# Designing a minibinder against a Poribacteria tetraphosphatase

This site asks a binder to cover aromatic and aliphatic side chains that lie among aspartates and lysines. Burying the greasy groups is favorable, but taking water from the neighboring charges is costly unless they find new partners. The target is the symmetrical bis(5'-nucleosyl)-tetraphosphatase of a Poribacteria bacterium, and the binder is a 69-residue, three-helix protein. All structures and binding changes here are computed, not measured.

Target sequence: MTLSKPFSVNRKLKSAFPTLTELRKHSKSIEIQRYLSEKLASERFDHVLSVQETSVALARCHNADVWKTNLAALLHDVVKWMSDDQLYTAAARYEIELDPIEKIMPALLHAIVGVKYAIELFDVTDLDVLEAIRNHTTGNASMGITAKLIYVADFAEPTREYKEAAQVRKLAETQLEQAVHNVARYKIDFLLQKGWIIHPNTIHTYNSTLANITF

Starting binder: MSEAERARFRRLRVEFYALFGDFVLEAVAAGEEDPEVFRAYKAAHARALFGPDGAEKLRRMSEEYSEPY

Co-folded model of the target and the binder:
Amino acid sequence: MTLSKPFSVNRKLKSAFPTLTELRKHSKSIEIQRYLSEKLASERFDHVLSVQETSVALARCHNADVWKTNLAALLHDVVKWMSDDQLYTAAARYEIELDPIEKIMPALLHAIVGVKYAIELFDVTDLDVLEAIRNHTTGNASMGITAKLIYVADFAEPTREYKEAAQVRKLAETQLEQAVHNVARYKIDFLLQKGWIIHPNTIHTYNSTLANITF
Amino acid sequence: MSEAERARFRRLRVEFYALFGDFVLEAVAAGEEDPEVFRAYKAAHARALFGPDGAEKLRRMSEEYSEPY
Repeated sequence: MTLSKPFSVNRKLKSAFPTLTELRKHSKSIEIQRYLSEKLASERFDHVLSVQETSVALARCHNADVWKTNLAALLHDVVKWMSDDQLYTAAARYEIELDPIEKIMPALLHAIVGVKYAIELFDVTDLDVLEAIRNHTTGNASMGITAKLIYVADFAEPTREYKEAAQVRKLAETQLEQAVHNVARYKIDFLLQKGWIIHPNTIHTYNSTLANITF
Repeated sequence: MSEAERARFRRLRVEFYALFGDFVLEAVAAGEEDPEVFRAYKAAHARALFGPDGAEKLRRMSEEYSEPY
């Protein structure tokens, strides 16, 4: 979190103004992109850049903070290069308490460990950015707008080949809550079809975004 | 795979990661830092649960099941 910066400086030029090109040329973005290009397979790196572009465009649609969105997008898969054993090792070294489902689903761990890497390697302190990284796999009830934008963009960015991606991407321009709900529904449908474990946070994401339900 | 085989694989995968995750967490807490120890344990345990090609079988099925994440 960038707690040292007062808000008074940016009222008129709030993060909704920076172009994607300007966001990508920021020294912090360059630092993160360099790390990702060295660590991630090229296809995964392209996915991260596509999430960045998609989520920033959606942030503008909703007058959300584009810098926070850019940062969360770049970092959401920051440790996606890690194998299962590396993820468990990192969780132990950071003394992360994993819930019983997380312990047996290493696919969820890159979001959890990624928070620690974002803090330690890139000096990220913004809680909205960290929330977006943490929850981008399962979602959660009561996600802030940055986390919702990353959750949706991760599913719906244009390199995804399933047709639901384009549908969610279009819907998200005007109905972000419904887009979040649809992503959770599609993930639940997939997990049910495979007979896989559903993390409770994905159920919370689905329930908390039903029309006319407040948590 | 048949539905019975998929159901059996799901149960064994849960068992595999429960044991492997606990092993890594406990070993790191005790000071183990050599990644080859973890890779060797993973390979041996996958063979024990899934047979001689168990590591490859686990990898292929885990990729399919990790798709939404």

Binder helix 1 runs across target D84, Y88, A92 and I104, while helix 2 meets target D84 and D85. Helix 3 and the tail reach target F190, K194 and their surroundings. Each round makes one or more swaps in the reference, the best design so far.

## Round 1: V14A

Binder V14, in helix 1, rests against target I104. If V14A is tested, it should come out about level with the reference, which stays unchanged. Alanine only grazes I104, suggesting that valine's contact contributes little.

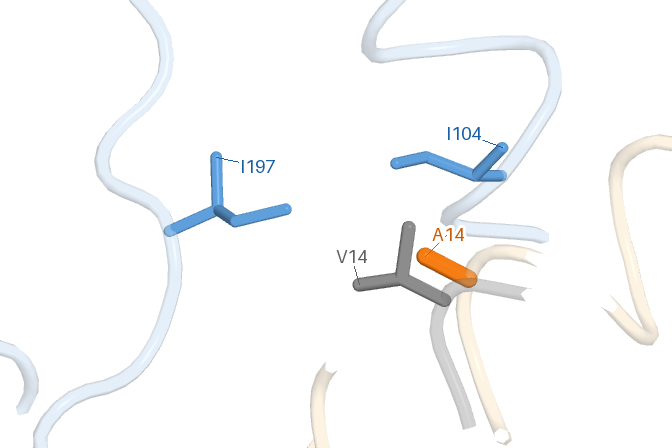
V14A beside target I104 and I197, with the old side chain gray, the new one orange and target residues blue. Dashes in these pictures mark polar contacts in a single prediction; only those that persist from model to model count as bonds in the text.

## Round 2: Y17F+E33F

Binder Y17, in helix 1, hydrogen-bonds to target D84 and lies against D84, Y88, I104 and P106. Binder E33, in a loop, brushes target R93. After Y17F+E33F, the binder is predicted to lose affinity relative to the reference.

F17 keeps the hydrophobic contacts but loses D84, and F33 skims target D85 and T89. Binder F20 also loses its packing, although salt bridges form elsewhere. The missing hydroxyl is a plausible cause, but the swaps cannot be separated.

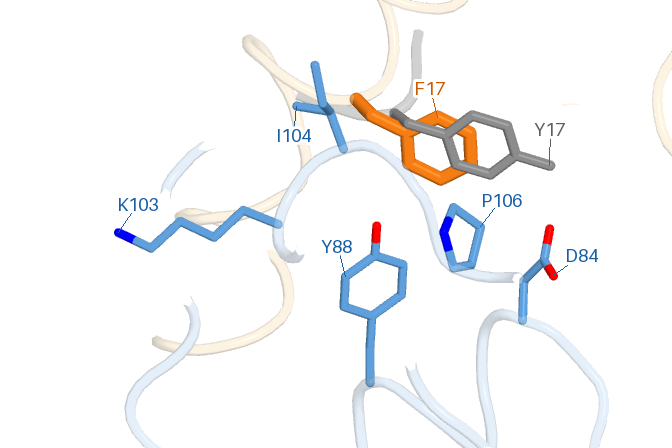
Y17F among target D84, Y88, K103, I104 and P106.

## Round 3: Y17R+Y65F

These swaps replace binder Y17, the partner of target D84, and Y65, which lies against target K194 and W196 from helix 3. Carrying Y17R+Y65F, the binder is expected to attach far less firmly. No reliable bound structure emerges, so contacts cannot explain the loss. A flexible arginine may substitute poorly for the ring, though either swap could be responsible.

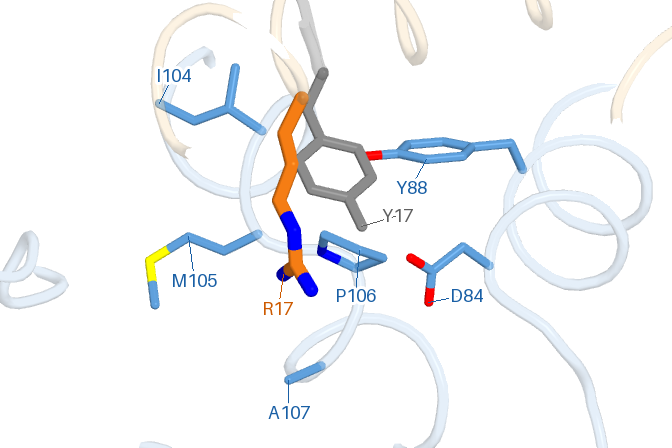
Y17R with target D84, Y88, I104 and P106.

## Round 4: V24I

Binder V24, in helix 1, touches target Y88 and T89. Against the reference, V24I likely ties on predicted binding and is not kept. Isoleucine meets the same residues while a few contacts shift elsewhere, so its extra carbon appears to add nothing useful.

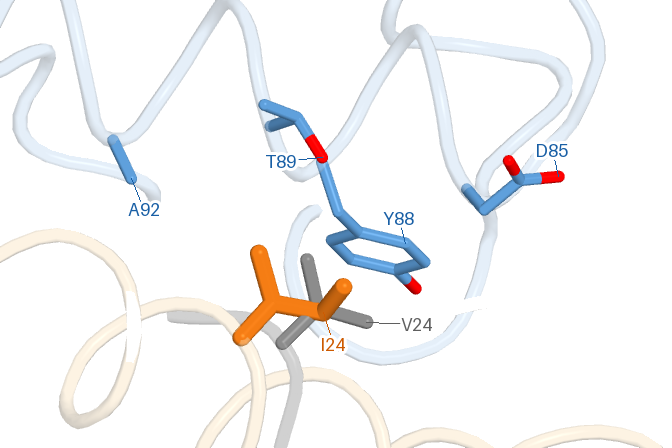
V24I near target D85, Y88, T89 and A92.

## Round 5: F20V

Binder F20, in helix 1, covers target D84, D85 and Y88. With F20V, the complex is predicted to form less readily. Valine scarcely reaches Y88 and is probably too short to span the surface that the ring covers.

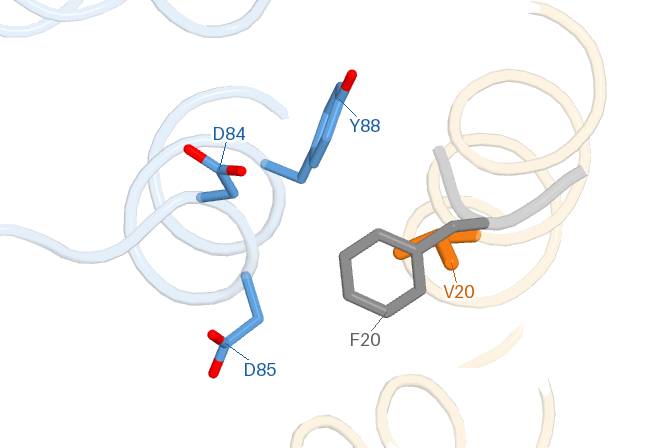
F20V opposite target D84, D85 and Y88.

## Round 6: F9I+F20M

Both swaps fall in binder helix 1, where F9 grazes target W196 and F20 spans target D84, D85 and Y88. Adding F9I+F20M should make predicted binding far weaker. The binder cannot be placed with confidence, leaving its new contacts unknown. Methionine lacks the flat face of F20, but losing F9 may also matter.

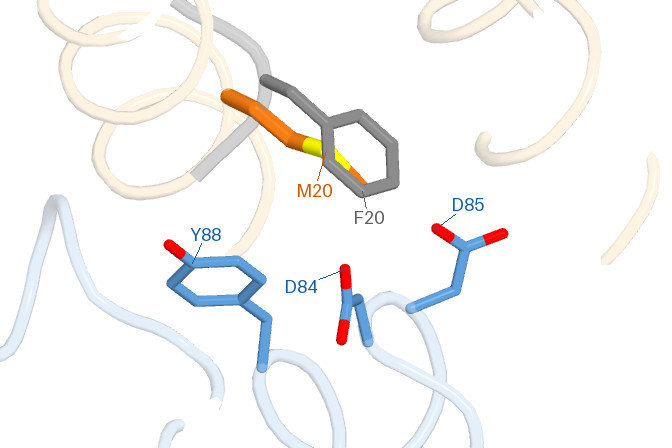
F20M with target D84, D85 and Y88.

## Round 7: L25M

Binder L25, in helix 1, contacts target A92. If L25M is tested, it is expected to come out ahead, and it becomes the new reference.

Methionine keeps A92 and extends to target Y88 and L98. Its longer, unbranched chain probably follows this hydrophobic patch where leucine cannot. Elsewhere, binder Y69 picks up target T138, while binder R13 and F20 give up target W196 and D84, respectively.

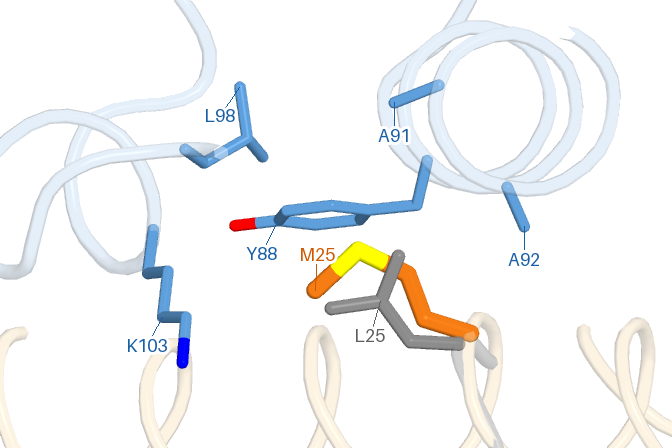
L25M among target Y88, A91, A92, L98 and K103.

## Round 8: Y69H

The binder's last residue, Y69, nestles among target M105, L108, T137, T138 and L191. After Y69H, the binder should show a loss in computed affinity.

Histidine sits against target Y162 instead. Binder E64 loses its salt bridge to target K194, and binder P68 its backbone hydrogen bond to target K187. The smaller, more polar ring seems unable to hold the tail in its original place.

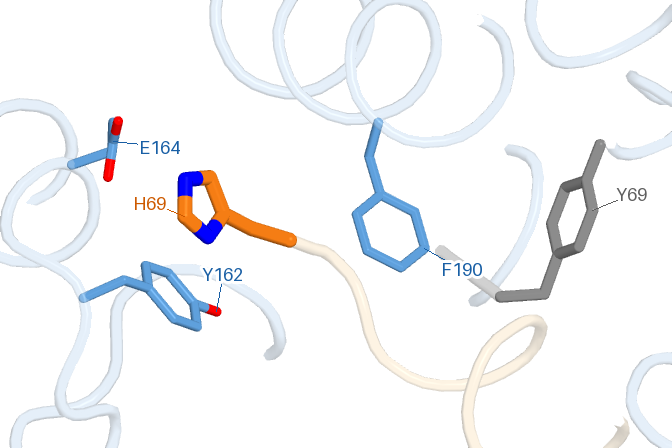
Y69H near target Y162, E164 and F190, with the old binder laid onto the new pose.

## Round 9: V24I

Binder V24, now beside M25, touches target Y88. Carrying V24I, the binder is predicted to attach less firmly. Isoleucine adds target D85 and T89, but M25 loses target Y88 and L98. The bulkier neighbor may displace methionine, which would explain why the same swap ties beside leucine.

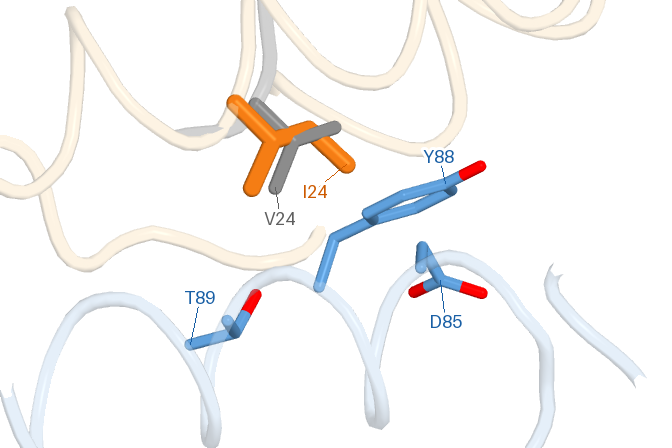
V24I with target D85, Y88 and T89.

## Round 10: K57A

Binder K57, in helix 3, makes no lasting contact with the target. Against the reference, K57A likely ties on modelled binding and is not carried forward. Alanine is equally detached. The salt bridge from binder E64 to target K194 disappears, hinting that this pair is dispensable.

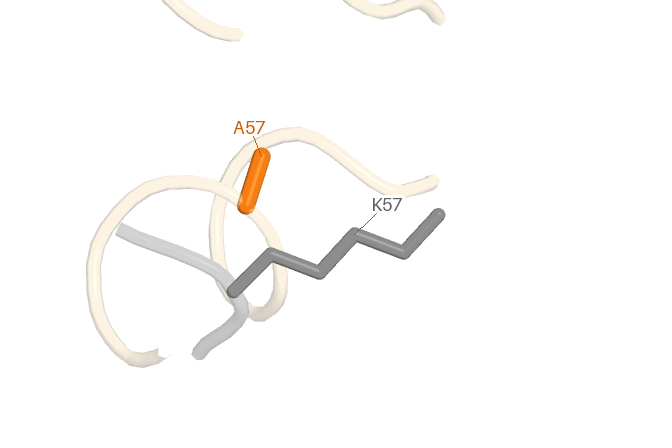
K57A, with no target residue close enough to draw.

## Round 11: F38R

Binder F38, in helix 2, leans on target D85. With F38R, the complex is expected to form far less readily.

Arginine keeps that contact and adds a salt bridge to D85, while binder M25 loses target Y88. These changes do not explain so large a drop. Phenylalanine may support the binder's own helix packing, or burying the charge may cost more than the bridge returns.

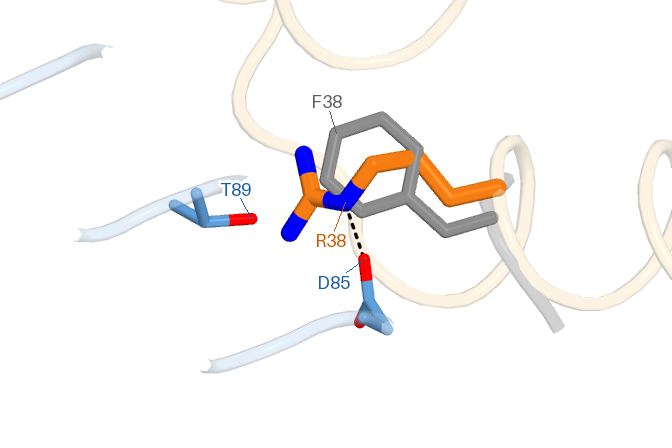
F38R beside target D85 and T89.

## Round 12: Y17E+K42V

Both binder residues engage target D84: Y17 through a hydrogen bond, and K42, from helix 2, through a salt bridge. Adding Y17E+K42V should make computed binding far weaker.

E17 hydrogen-bonds to target Y88 and still touches I104 and P106, but it puts a negative charge near D84. V42 makes no stable contact. Removing the aspartate's partners while introducing repulsion probably explains the loss, though each swap's share is unknown.

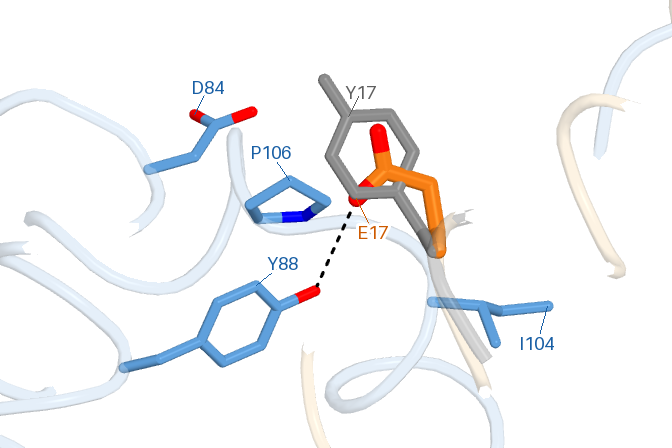
Y17E among target D84, Y88, I104 and P106.

## Round 13: G21W

Binder G21, in helix 1, hardly reaches target Y88. If G21W is tested, it should finish roughly level with the reference, so glycine stays.

Tryptophan spreads over target Y88, A91, A92, L98 and K103. However, binder M25 loses Y88, and binder R10 loses its hydrogen bond to the target K194 backbone and its packing on G195. The gains and losses appear to cancel.

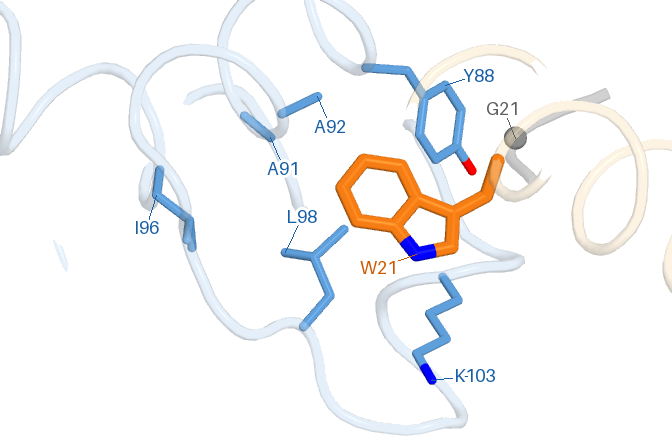
G21W among target Y88, A91, A92, I96, L98 and K103.

## Round 14: E33M+Y69R

Binder E33 lightly touches target R93, while Y69 occupies the patch around target L108, T137 and L191. After E33M+Y69R, the binder is predicted to show a large loss in affinity. No dependable pose is available to inspect. A charge may suit this largely nonpolar patch poorly, but E33M could contribute too.

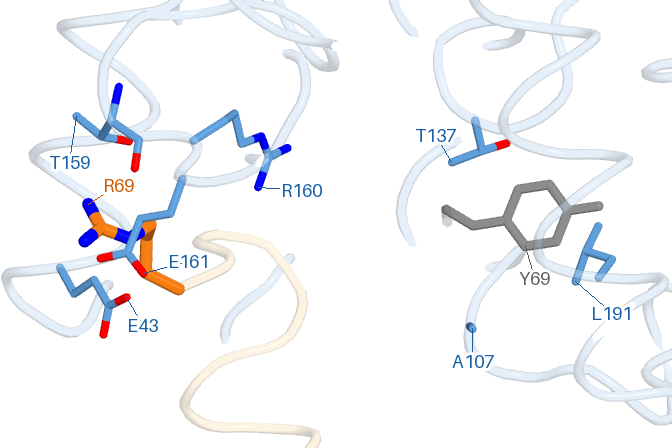
Y69R laid onto the earlier design's pose, near target A107, T137, R160, E161 and L191.

## Round 15: V14P

Binder V14 still rests on target I104. Carrying V14P, the binder is expected to attach more firmly, and the swap joins L25M in the reference.

Proline contacts target I197, and binder R39 gains a salt bridge to target D85. Proline usually disrupts helices, but here it may adjust helix 1 favorably. Since alanine only ties in round 1, removing valine's bulk seems an insufficient explanation.

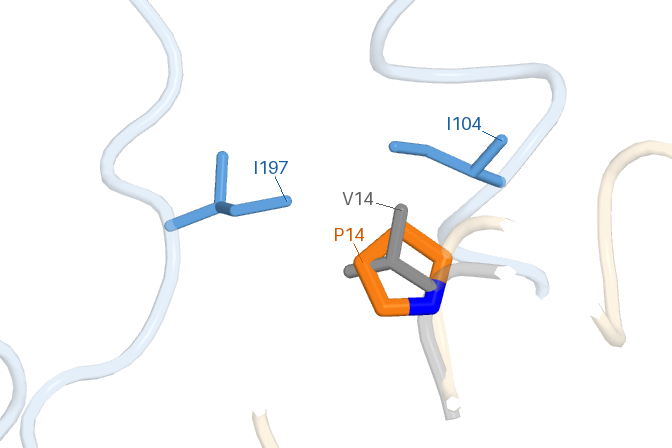
V14P beside target I104 and I197.

## Round 16: V24I

In the reference containing P14, binder V24 touches target Y88 and T89. Against this reference, V24I likely loses on predicted binding. Isoleucine adds target D85, but binder R39 loses its bridge to that residue and M25 again leaves Y88. This supports the idea of crowding beside methionine.

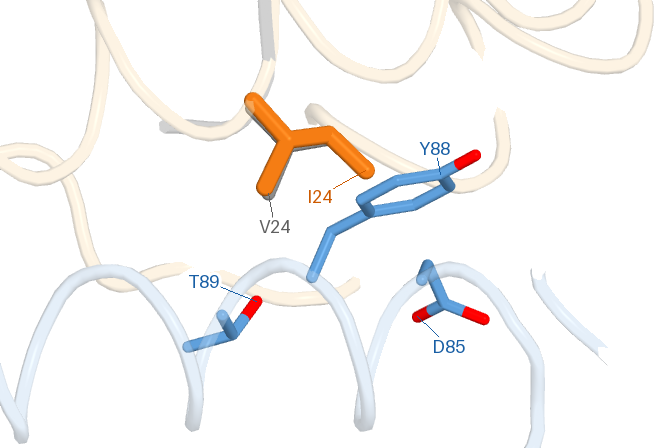
V24I near target D85, Y88 and T89.

## Round 17: F20N

Binder F20 lies across target D84, D85 and Y88. With F20N, the complex is predicted to form far less readily. Asparagine holds no steady contact, and binder Y17 stops packing against D84 and Y88. As with valine, a short side chain seems unable to replace the ring, which may also help seat Y17.

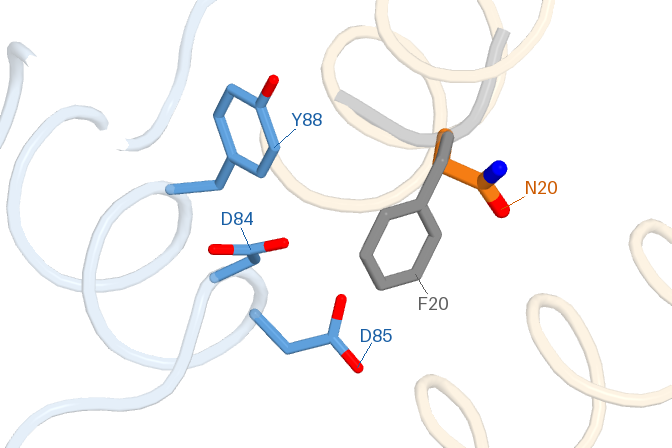
F20N opposite target D84, D85 and Y88.

## Round 18: R13Y+H45L

Binder R13, in helix 1, skims target I104 and P106, while H45, in helix 2, has no regular target contact. Adding R13Y+H45L should make predicted binding tighter, and both swaps enter the reference.

Y13 settles against target W196, binder P14 meets target I104, and binder E33 forms a salt bridge with target R93. Aromatic packing may explain the gain. L45 stays off the target but could help the binder's fold, so neither swap earns sole credit.

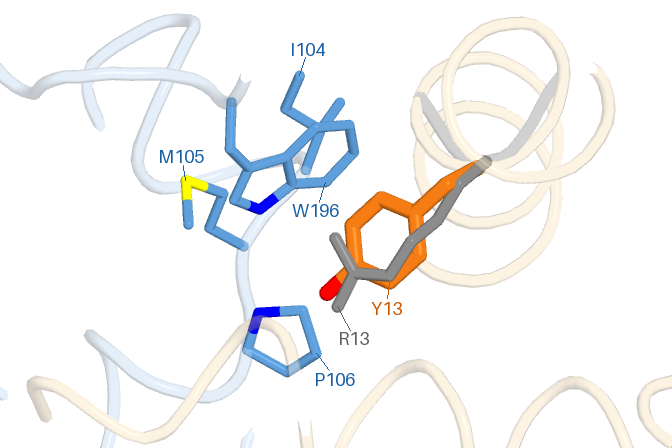
R13Y with target I104, M105, P106 and W196.

## The resulting design

The best design carries R13Y+V14P+L25M+H45L. It is predicted to bind far better than the starting binder, and its interface is modelled with confidence.

Final binder: MSEAERARFRRLYPEFYALFGDFVMEAVAAGEEDPEVFRAYKAALARALFGPDGAEKLRRMSEEYSEPY

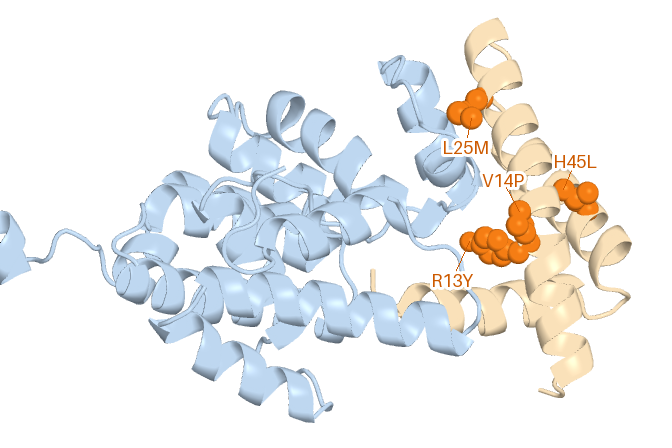
The whole final complex, with the target pale blue, the binder pale orange and side chains that differ from the start as orange spheres.

## What this target wants

The predictions favor binder aromatics Y17 and F20 over target D84 and Y88, with the Y17 hydroxyl and binder K42 answering the aspartate's charge. The evidence for F20 is direct, whereas Y17 and K42 change only in paired swaps. Nearby, the binder does best with a flexible methionine at 25 reaching target Y88 and L98, a compact valine at 24 and phenylalanine at 38.

Across the rest of the site, the predictions favor proline at binder position 14, Y13 against target W196 in combination with binder L45, and a terminal Y69 against target L108 and T137.

They argue against short side chains at binder position 20, isoleucine at 24 beside M25, arginine at 38, histidine at 69 and probably an acid facing target D84. Extra bulk or a new salt bridge is no assurance of better predicted binding, particularly when it displaces packing already in place.